# Nanobody design against Armadillo repeat-containing protein 8

The target is Armadillo repeat-containing protein 8 from Rhabditida.

Target sequence: MPQTLQASAGALQNLAACQFDPSVNVRACVRTEKGLPVLVELLRLHDDKVVCAVTTALRNLSLDQRNRELIGKYAMKDLVAKLPQAGQGCRDPSVSDATVGAVLGILFETVRHSADFTRNIHECGGTERLRSLASSYPVYSGRICKYASQVLWILV

Starting nanobody (VHH), numbered sequentially: QVQLVESGGGLVQAGGSLRLSCAASGSILEILAMGWYRQAPGKQREVVATSNILGITKYADSVKGRFTISRDNDKNTVDLQMNNLKPEDTADYYCRALGLVSGDDLEDYWGQGTQVTVSS

All structures and effects described here are computed by a prediction model rather than measured, and real binding may differ.

## The CDR3 and CDR2 loops

Replacing binder arginine 96 with aspartate, in CDR3, is predicted to be neutral. Neither version can be placed reliably on the target, so the charge reversal reveals little. The starting design remains the incumbent, the best so far.

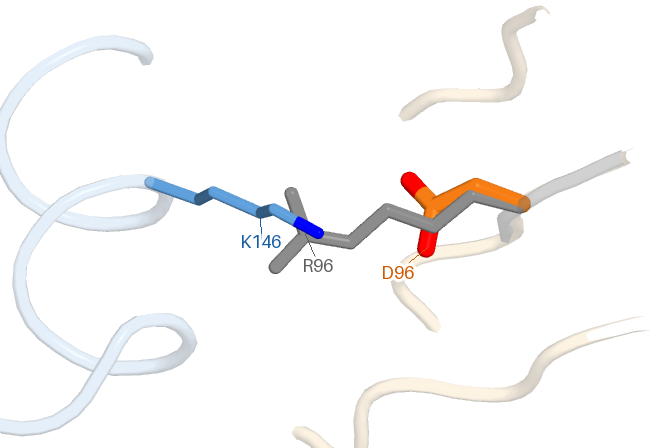
Arginine 96 to aspartate near target Lys146, overlaid on the variant's pose, with the old side chain gray, the new one orange and target residues blue. Here and below, any dashes link polar atoms that lie close in one sampled model; the discussion ignores those that don't recur across predictions.

Changing leucine 106 to aspartate, also in CDR3, is expected to hurt. A hydrophobic side chain becomes a charged one, but with both poses uncertain, no contact explains the decline. Leucine stays.

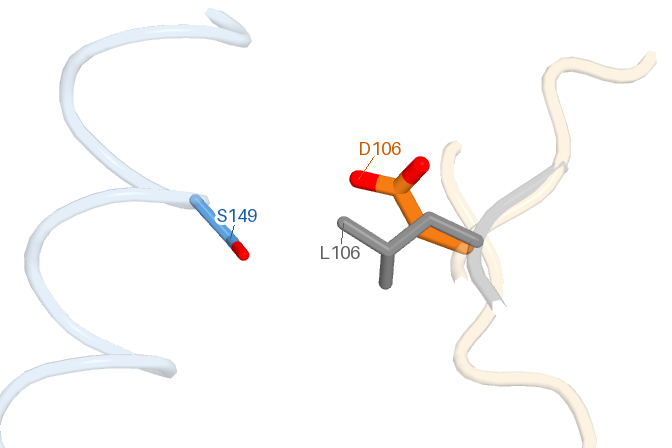
Leucine 106 to aspartate near target Ser149, overlaid on the variant's pose.

With leucine 54 changed to arginine in CDR2, predicted binding is improved. A defined pose emerges, in which Arg54 hydrogen-bonds to the backbone of target Val111. Arginine can donate such a bond where leucine's side chain cannot, which may help settle the loop. This variant becomes the incumbent.

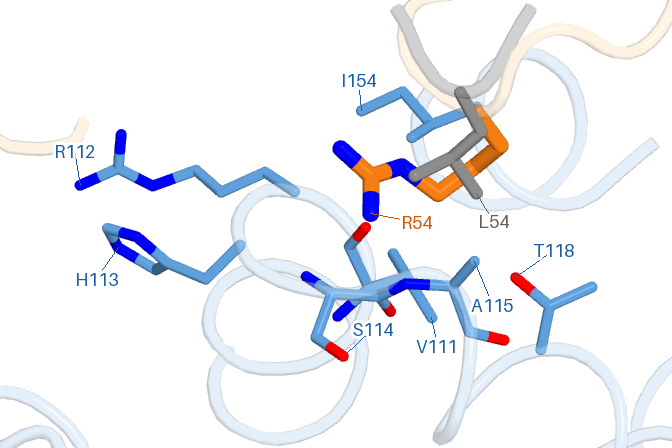
Leucine 54 to arginine beside target Val111, Arg112 and Ala115, overlaid on the variant's pose.

Nearby in CDR2, isoleucine 56 to arginine gives lower predicted affinity. Both side chains only graze target Thr118, Leu155 and Val156, so the contacts leave the difference unexplained. Isoleucine is retained.

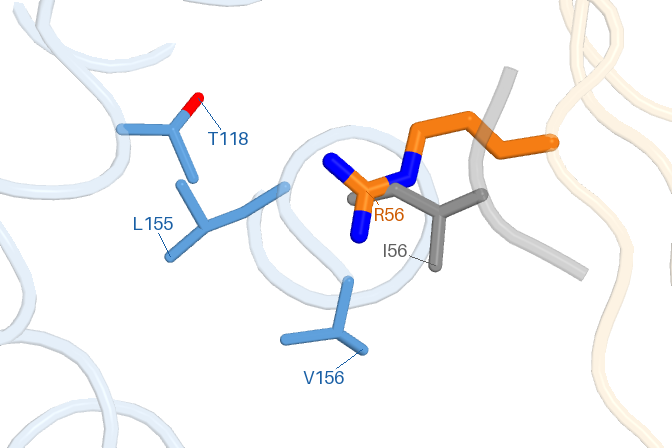
Isoleucine 56 to arginine, with target Thr118, Leu155 and Val156.

## Around target Trp153

Arginine 96 to leucine, in CDR3, is predicted to be strongly deleterious. The incumbent's Arg96 lies against target Trp153, whereas the variant has no dependable pose. An arginine can lay its long chain and positive charge along an aromatic ring, and leucine may lack the reach or the charge. Arg96 stays.

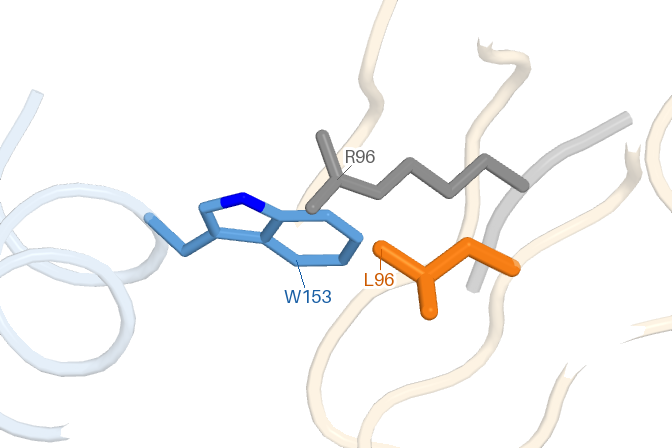
Arginine 96 to leucine, with target Trp153.

In CDR1, alanine 33 to lysine is expected to hurt considerably. The methyl group of Ala33 rests against target Trp153, and with lysine the binder's placement becomes uncertain. A long, charged chain probably does not fit here, and the replacement is dropped.

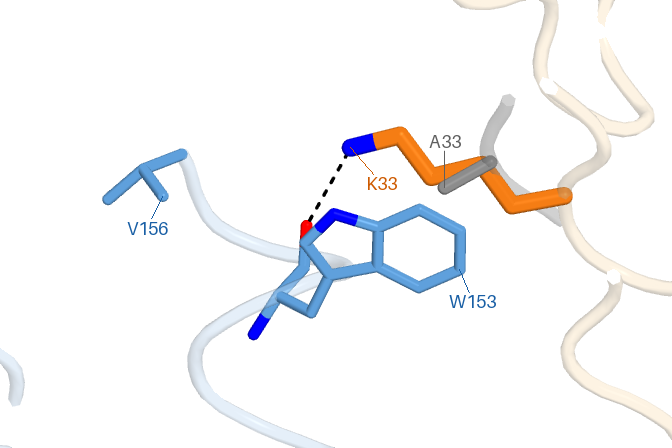
Alanine 33 to lysine, with target Trp153 and Val156.

Aspartate 108 to tyrosine, in CDR3, is predicted to be beneficial. The aspartate only brushes target Lys146, Gln150 and Trp153. Tyrosine fits against all three and makes hydrogen bonds to the side chain of target Ser149 and the backbone of Ser149 and Gln150. A broad ring tipped with a hydroxyl seems well matched to this partly polar helix surface. Tyr108 joins Arg54 in the incumbent.

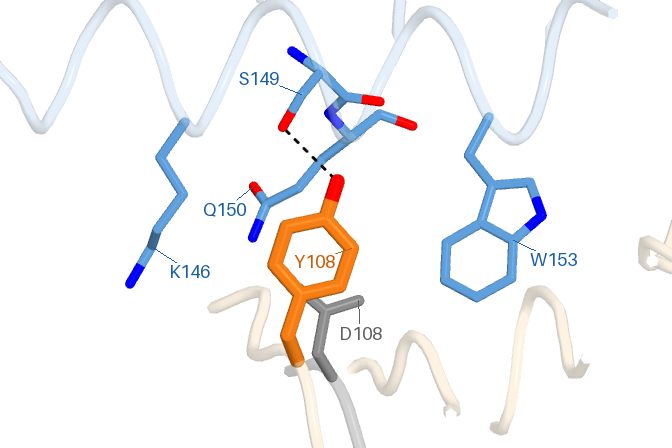
Aspartate 108 to tyrosine, with target Lys146, Ser149, Gln150 and Trp153.

When glycine 35 is changed to aspartate, at the end of CDR1, predicted binding is sharply reduced. Gly35 lies at the edge of contact with target Trp153, and the variant cannot be positioned with confidence. Glycine may leave room that a carboxylate would crowd, and it is kept.

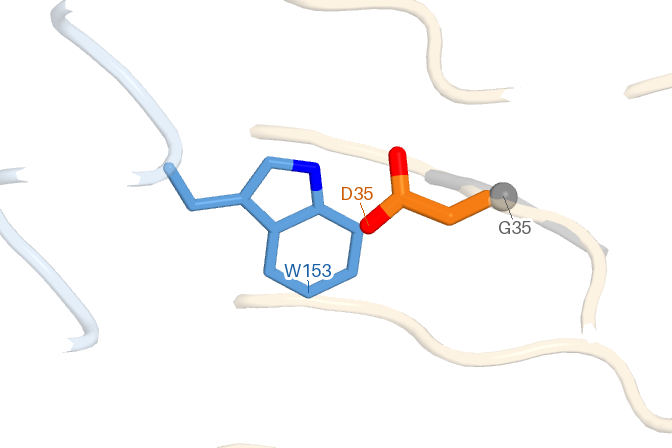
Glycine 35 to aspartate near target Trp153, overlaid on the incumbent's pose.

Predicted affinity is much lower for arginine 96 to tryptophan in CDR3. Arginine's contact with target Trp153 gives way to an unresolved pose. Since both leucine and tryptophan fare badly, hydrophobic surface alone appears to be no substitute, and Arg96 remains. Aspartate was probably neutral earlier because there was no settled interface to lose.

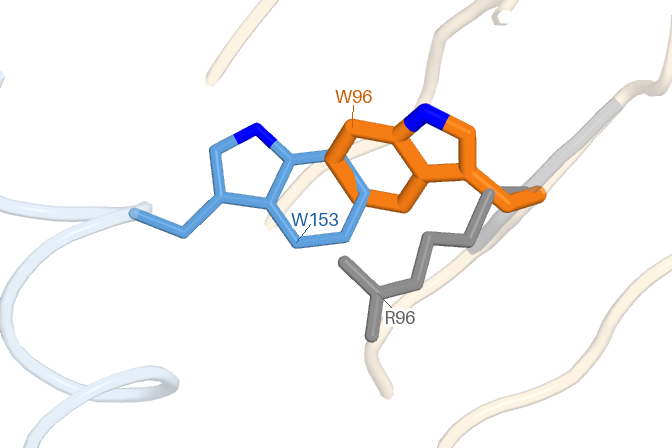
Arginine 96 to tryptophan near target Trp153, overlaid on the incumbent's pose.

Alanine 33 to phenylalanine, in CDR1, is predicted to be highly deleterious. Where alanine sits snugly against target Trp153, the aromatic variant finds no clear binding position. Lysine and phenylalanine differ in chemistry but share bulk, which suggests a size limit. Alanine is retained.

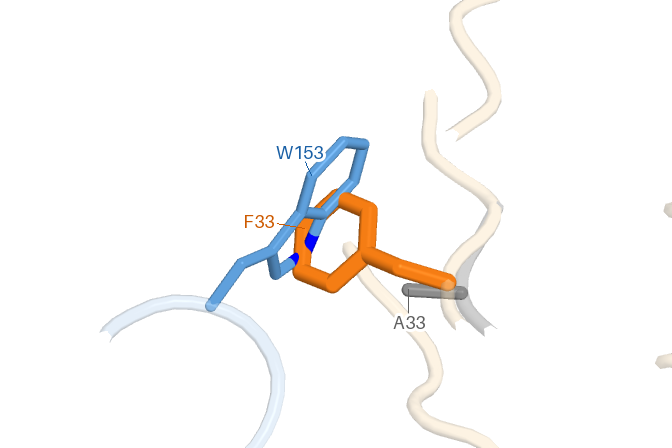
Alanine 33 to phenylalanine near target Trp153, overlaid on the incumbent's pose.

Changing tyrosine 108 to isoleucine in CDR3 greatly reduces predicted binding. Tyrosine spans target Lys146, Ser149, Gln150 and Trp153, while isoleucine leaves the pose in doubt. Tyr108 stays: unlike aspartate or isoleucine, it offers both a ring and a hydroxyl, and either or both may matter.

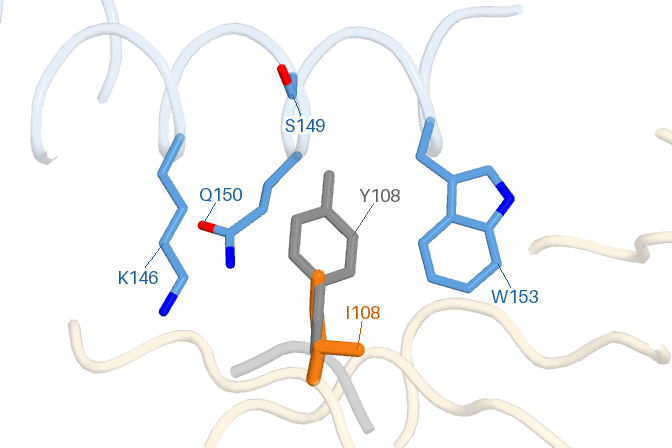
Tyrosine 108 to isoleucine, with target Lys146, Ser149, Gln150 and Trp153.

## Around target Phe108

Leucine 32 to methionine, in CDR1, is expected to help. Leucine contacts target Phe108 and Ile154. Methionine keeps only Ile154, while binder Leu100 now meets target Phe108. The flexible, unbranched side chain may let the two loops share this hydrophobic patch more comfortably. Met32 is carried into the incumbent.

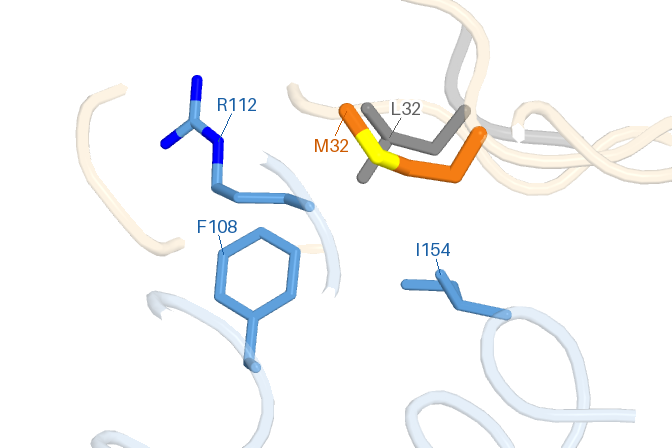
Leucine 32 to methionine, with target Phe108, Arg112 and Ile154.

For aspartate 104 to methionine in CDR3, predicted affinity is far lower. Aspartate's salt bridge with target Arg59 disappears. Methionine instead touches target Leu104, Gly105, Phe108 and Tyr147, and its backbone hydrogen-bonds to target Gln150. Elsewhere, binder Met32 and Arg54 gain contacts, but Asn52 and Ile56 stop packing against target Ile154 and Val156, respectively. The new contacts apparently cannot offset the lost charge pair and the shift in CDR2, so Asp104 is kept.

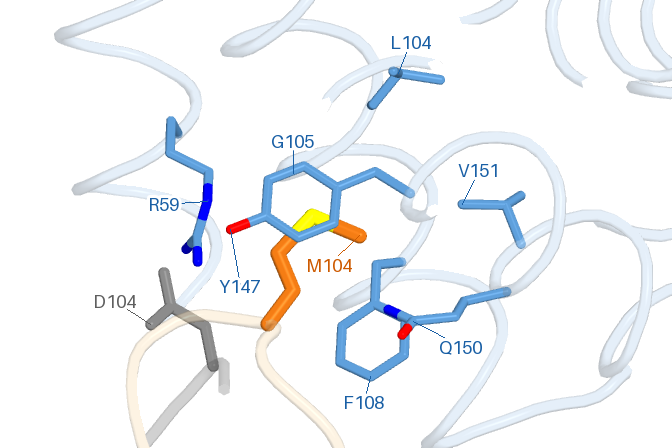
Aspartate 104 to methionine, with target Arg59, Leu104, Gly105, Phe108, Tyr147 and Gln150.

Leucine 106 to tyrosine, also in CDR3, is expected to hurt badly. Leu106 nestles among target Phe108, Tyr147 and Gln150, with a backbone hydrogen bond to Gln150, and the variant loses any reliable placement. Together with the aspartate result, this suggests a preference for a nonpolar side chain of moderate size. Leucine remains.

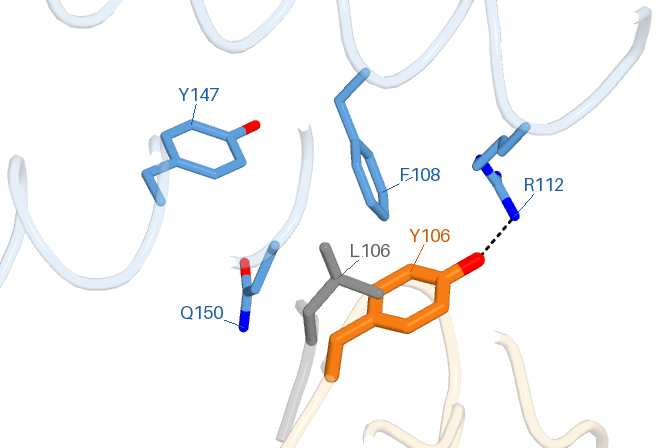
Leucine 106 to tyrosine, with target Phe108, Arg112, Tyr147 and Gln150.

## CDR2 and the target's C-terminal end

Predicted binding is markedly reduced by asparagine 52 to alanine in CDR2. Asn52 hydrogen-bonds to the backbone of target Trp153 and Ile154, whereas alanine keeps only a packing contact with Ile154. The loop also shifts, with binder Arg54 reaching target His113 and binder Lys58 taking over from Ile56 at target Val156. Backbone carbonyls at a helix end often lack partners, and the amide probably supplies them. Asn52 stays.

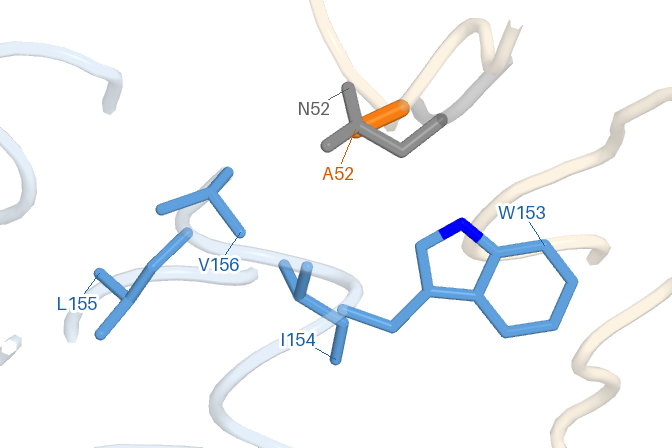
Asparagine 52 to alanine, with target Trp153, Ile154, Leu155 and Val156.

Next door, isoleucine 53 to tryptophan is predicted to be severely deleterious. Isoleucine lightly touches target Ile154, while tryptophan leans on target Arg112. Binder Asn52 loses its bond to Trp153 and its packing with Ile154, and Lys58 again displaces Ile56 at Val156. The large ring seems to gain its contact at its neighbors' expense, and the incumbent stands.

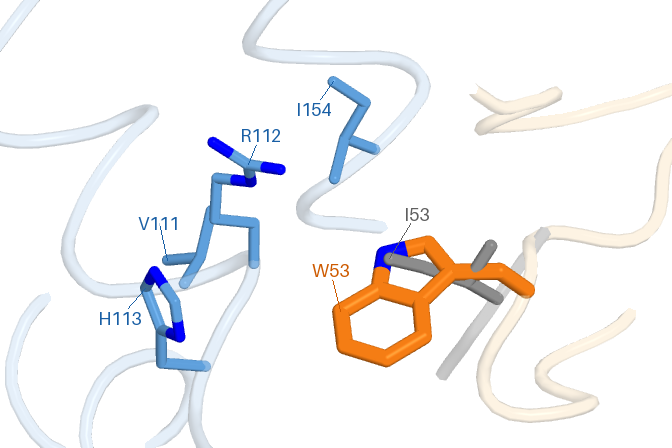
Isoleucine 53 to tryptophan, with target Val111, Arg112, His113 and Ile154.

Asparagine 52 to valine, in CDR2, gives much lower predicted affinity. Valine is close to asparagine in size but cannot make its side-chain hydrogen bonds to target Trp153 and Ile154, and the pose becomes indeterminate. As with alanine, the missing amide is the likely cause. Asparagine is kept.

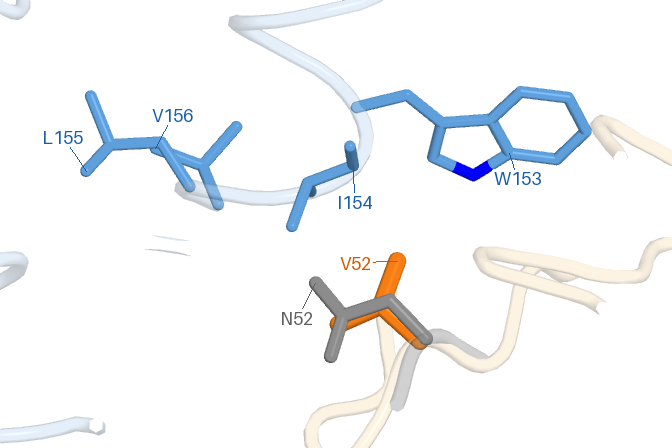
Asparagine 52 to valine near target Trp153 and Ile154, overlaid on the incumbent's pose.

## CDR3 and target Lys146

Shortening glutamate 107 to aspartate in CDR3 is predicted to be beneficial. Both acids form a salt bridge with target Lys146. Binder Met32 gains a contact with target Arg112, while binder Leu106 loses its backbone hydrogen bond to target Gln150. The shorter side chain may hold the charge pair with less flexibility, though the contacts do not settle the reason. The replacement is adopted.

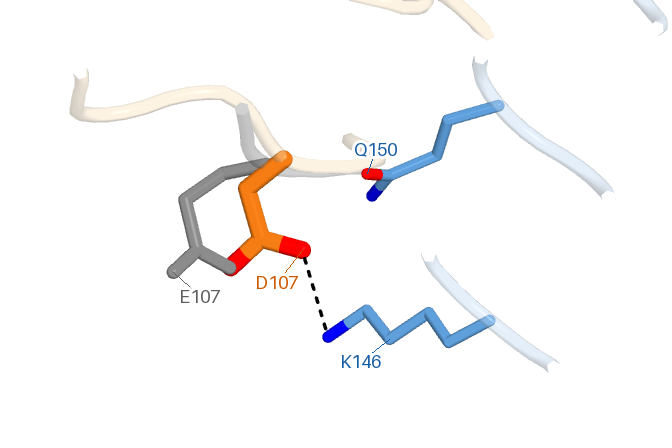
Glutamate 107 to aspartate, with target Lys146 and Gln150.

## What the target asks of a binder

The best design overall carries Met32, Arg54, Asp107 and Tyr108. Its predicted binding is greatly improved over the start, and its interface is modelled with confidence.

Final sequence: QVQLVESGGGLVQAGGSLRLSCAASGSILEIMAMGWYRQAPGKQREVVATSNIRGITKYADSVKGRFTISRDNDKNTVDLQMNNLKPEDTADYYCRALGLVSGDDLDYYWGQGTQVTVSS

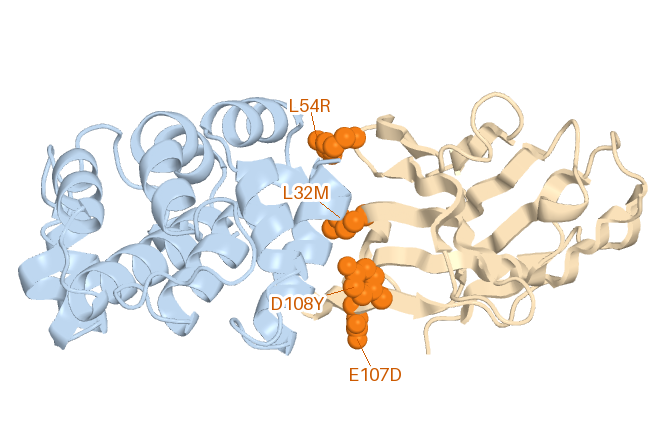
The final complex, with the target pale blue, the binder pale orange and side chains that differ from the start as orange spheres.

The predictions favor a binder that surrounds target Trp153, using Ala33, Thr50, Arg96, Leu98 and Tyr108. Here they prefer small residues at binder positions 33 and 35, arginine at 96, and a ring that can also hydrogen-bond at 108. The target backbone at Trp153 and Ile154 calls for an amide at binder position 52.

Moderately sized hydrophobic side chains suit the adjoining surface. Binder Met32, Leu100 and Leu106 cover target Phe108, while Met32, Ile53 and Leu98 meet target Ile154, and Ile56 meets target Val156. Arginine is favored over leucine at 54, although in the final model it rests against target Ala115 without its earlier bond to Val111.

Acidic binder residues match the target's positive charges, with Glu30 pairing with Arg112 and Asp107 with Lys146. Aspartate is also preferred to methionine at 104, though its bridge to target Arg59 is not among the final contacts. Binder Lys58 remains close to the like-charged target Arg131, and no variant replaces it.

The predictions argue against bulk at binder positions 33 and 53, aspartate at 35, arginine at 56, nonpolar replacements at 52, 96, 104 and 108, and aspartate or tyrosine at 106. New contacts are not expected to help when they come at the cost of the hydrogen bonds and charge pairs that appear to position the loops.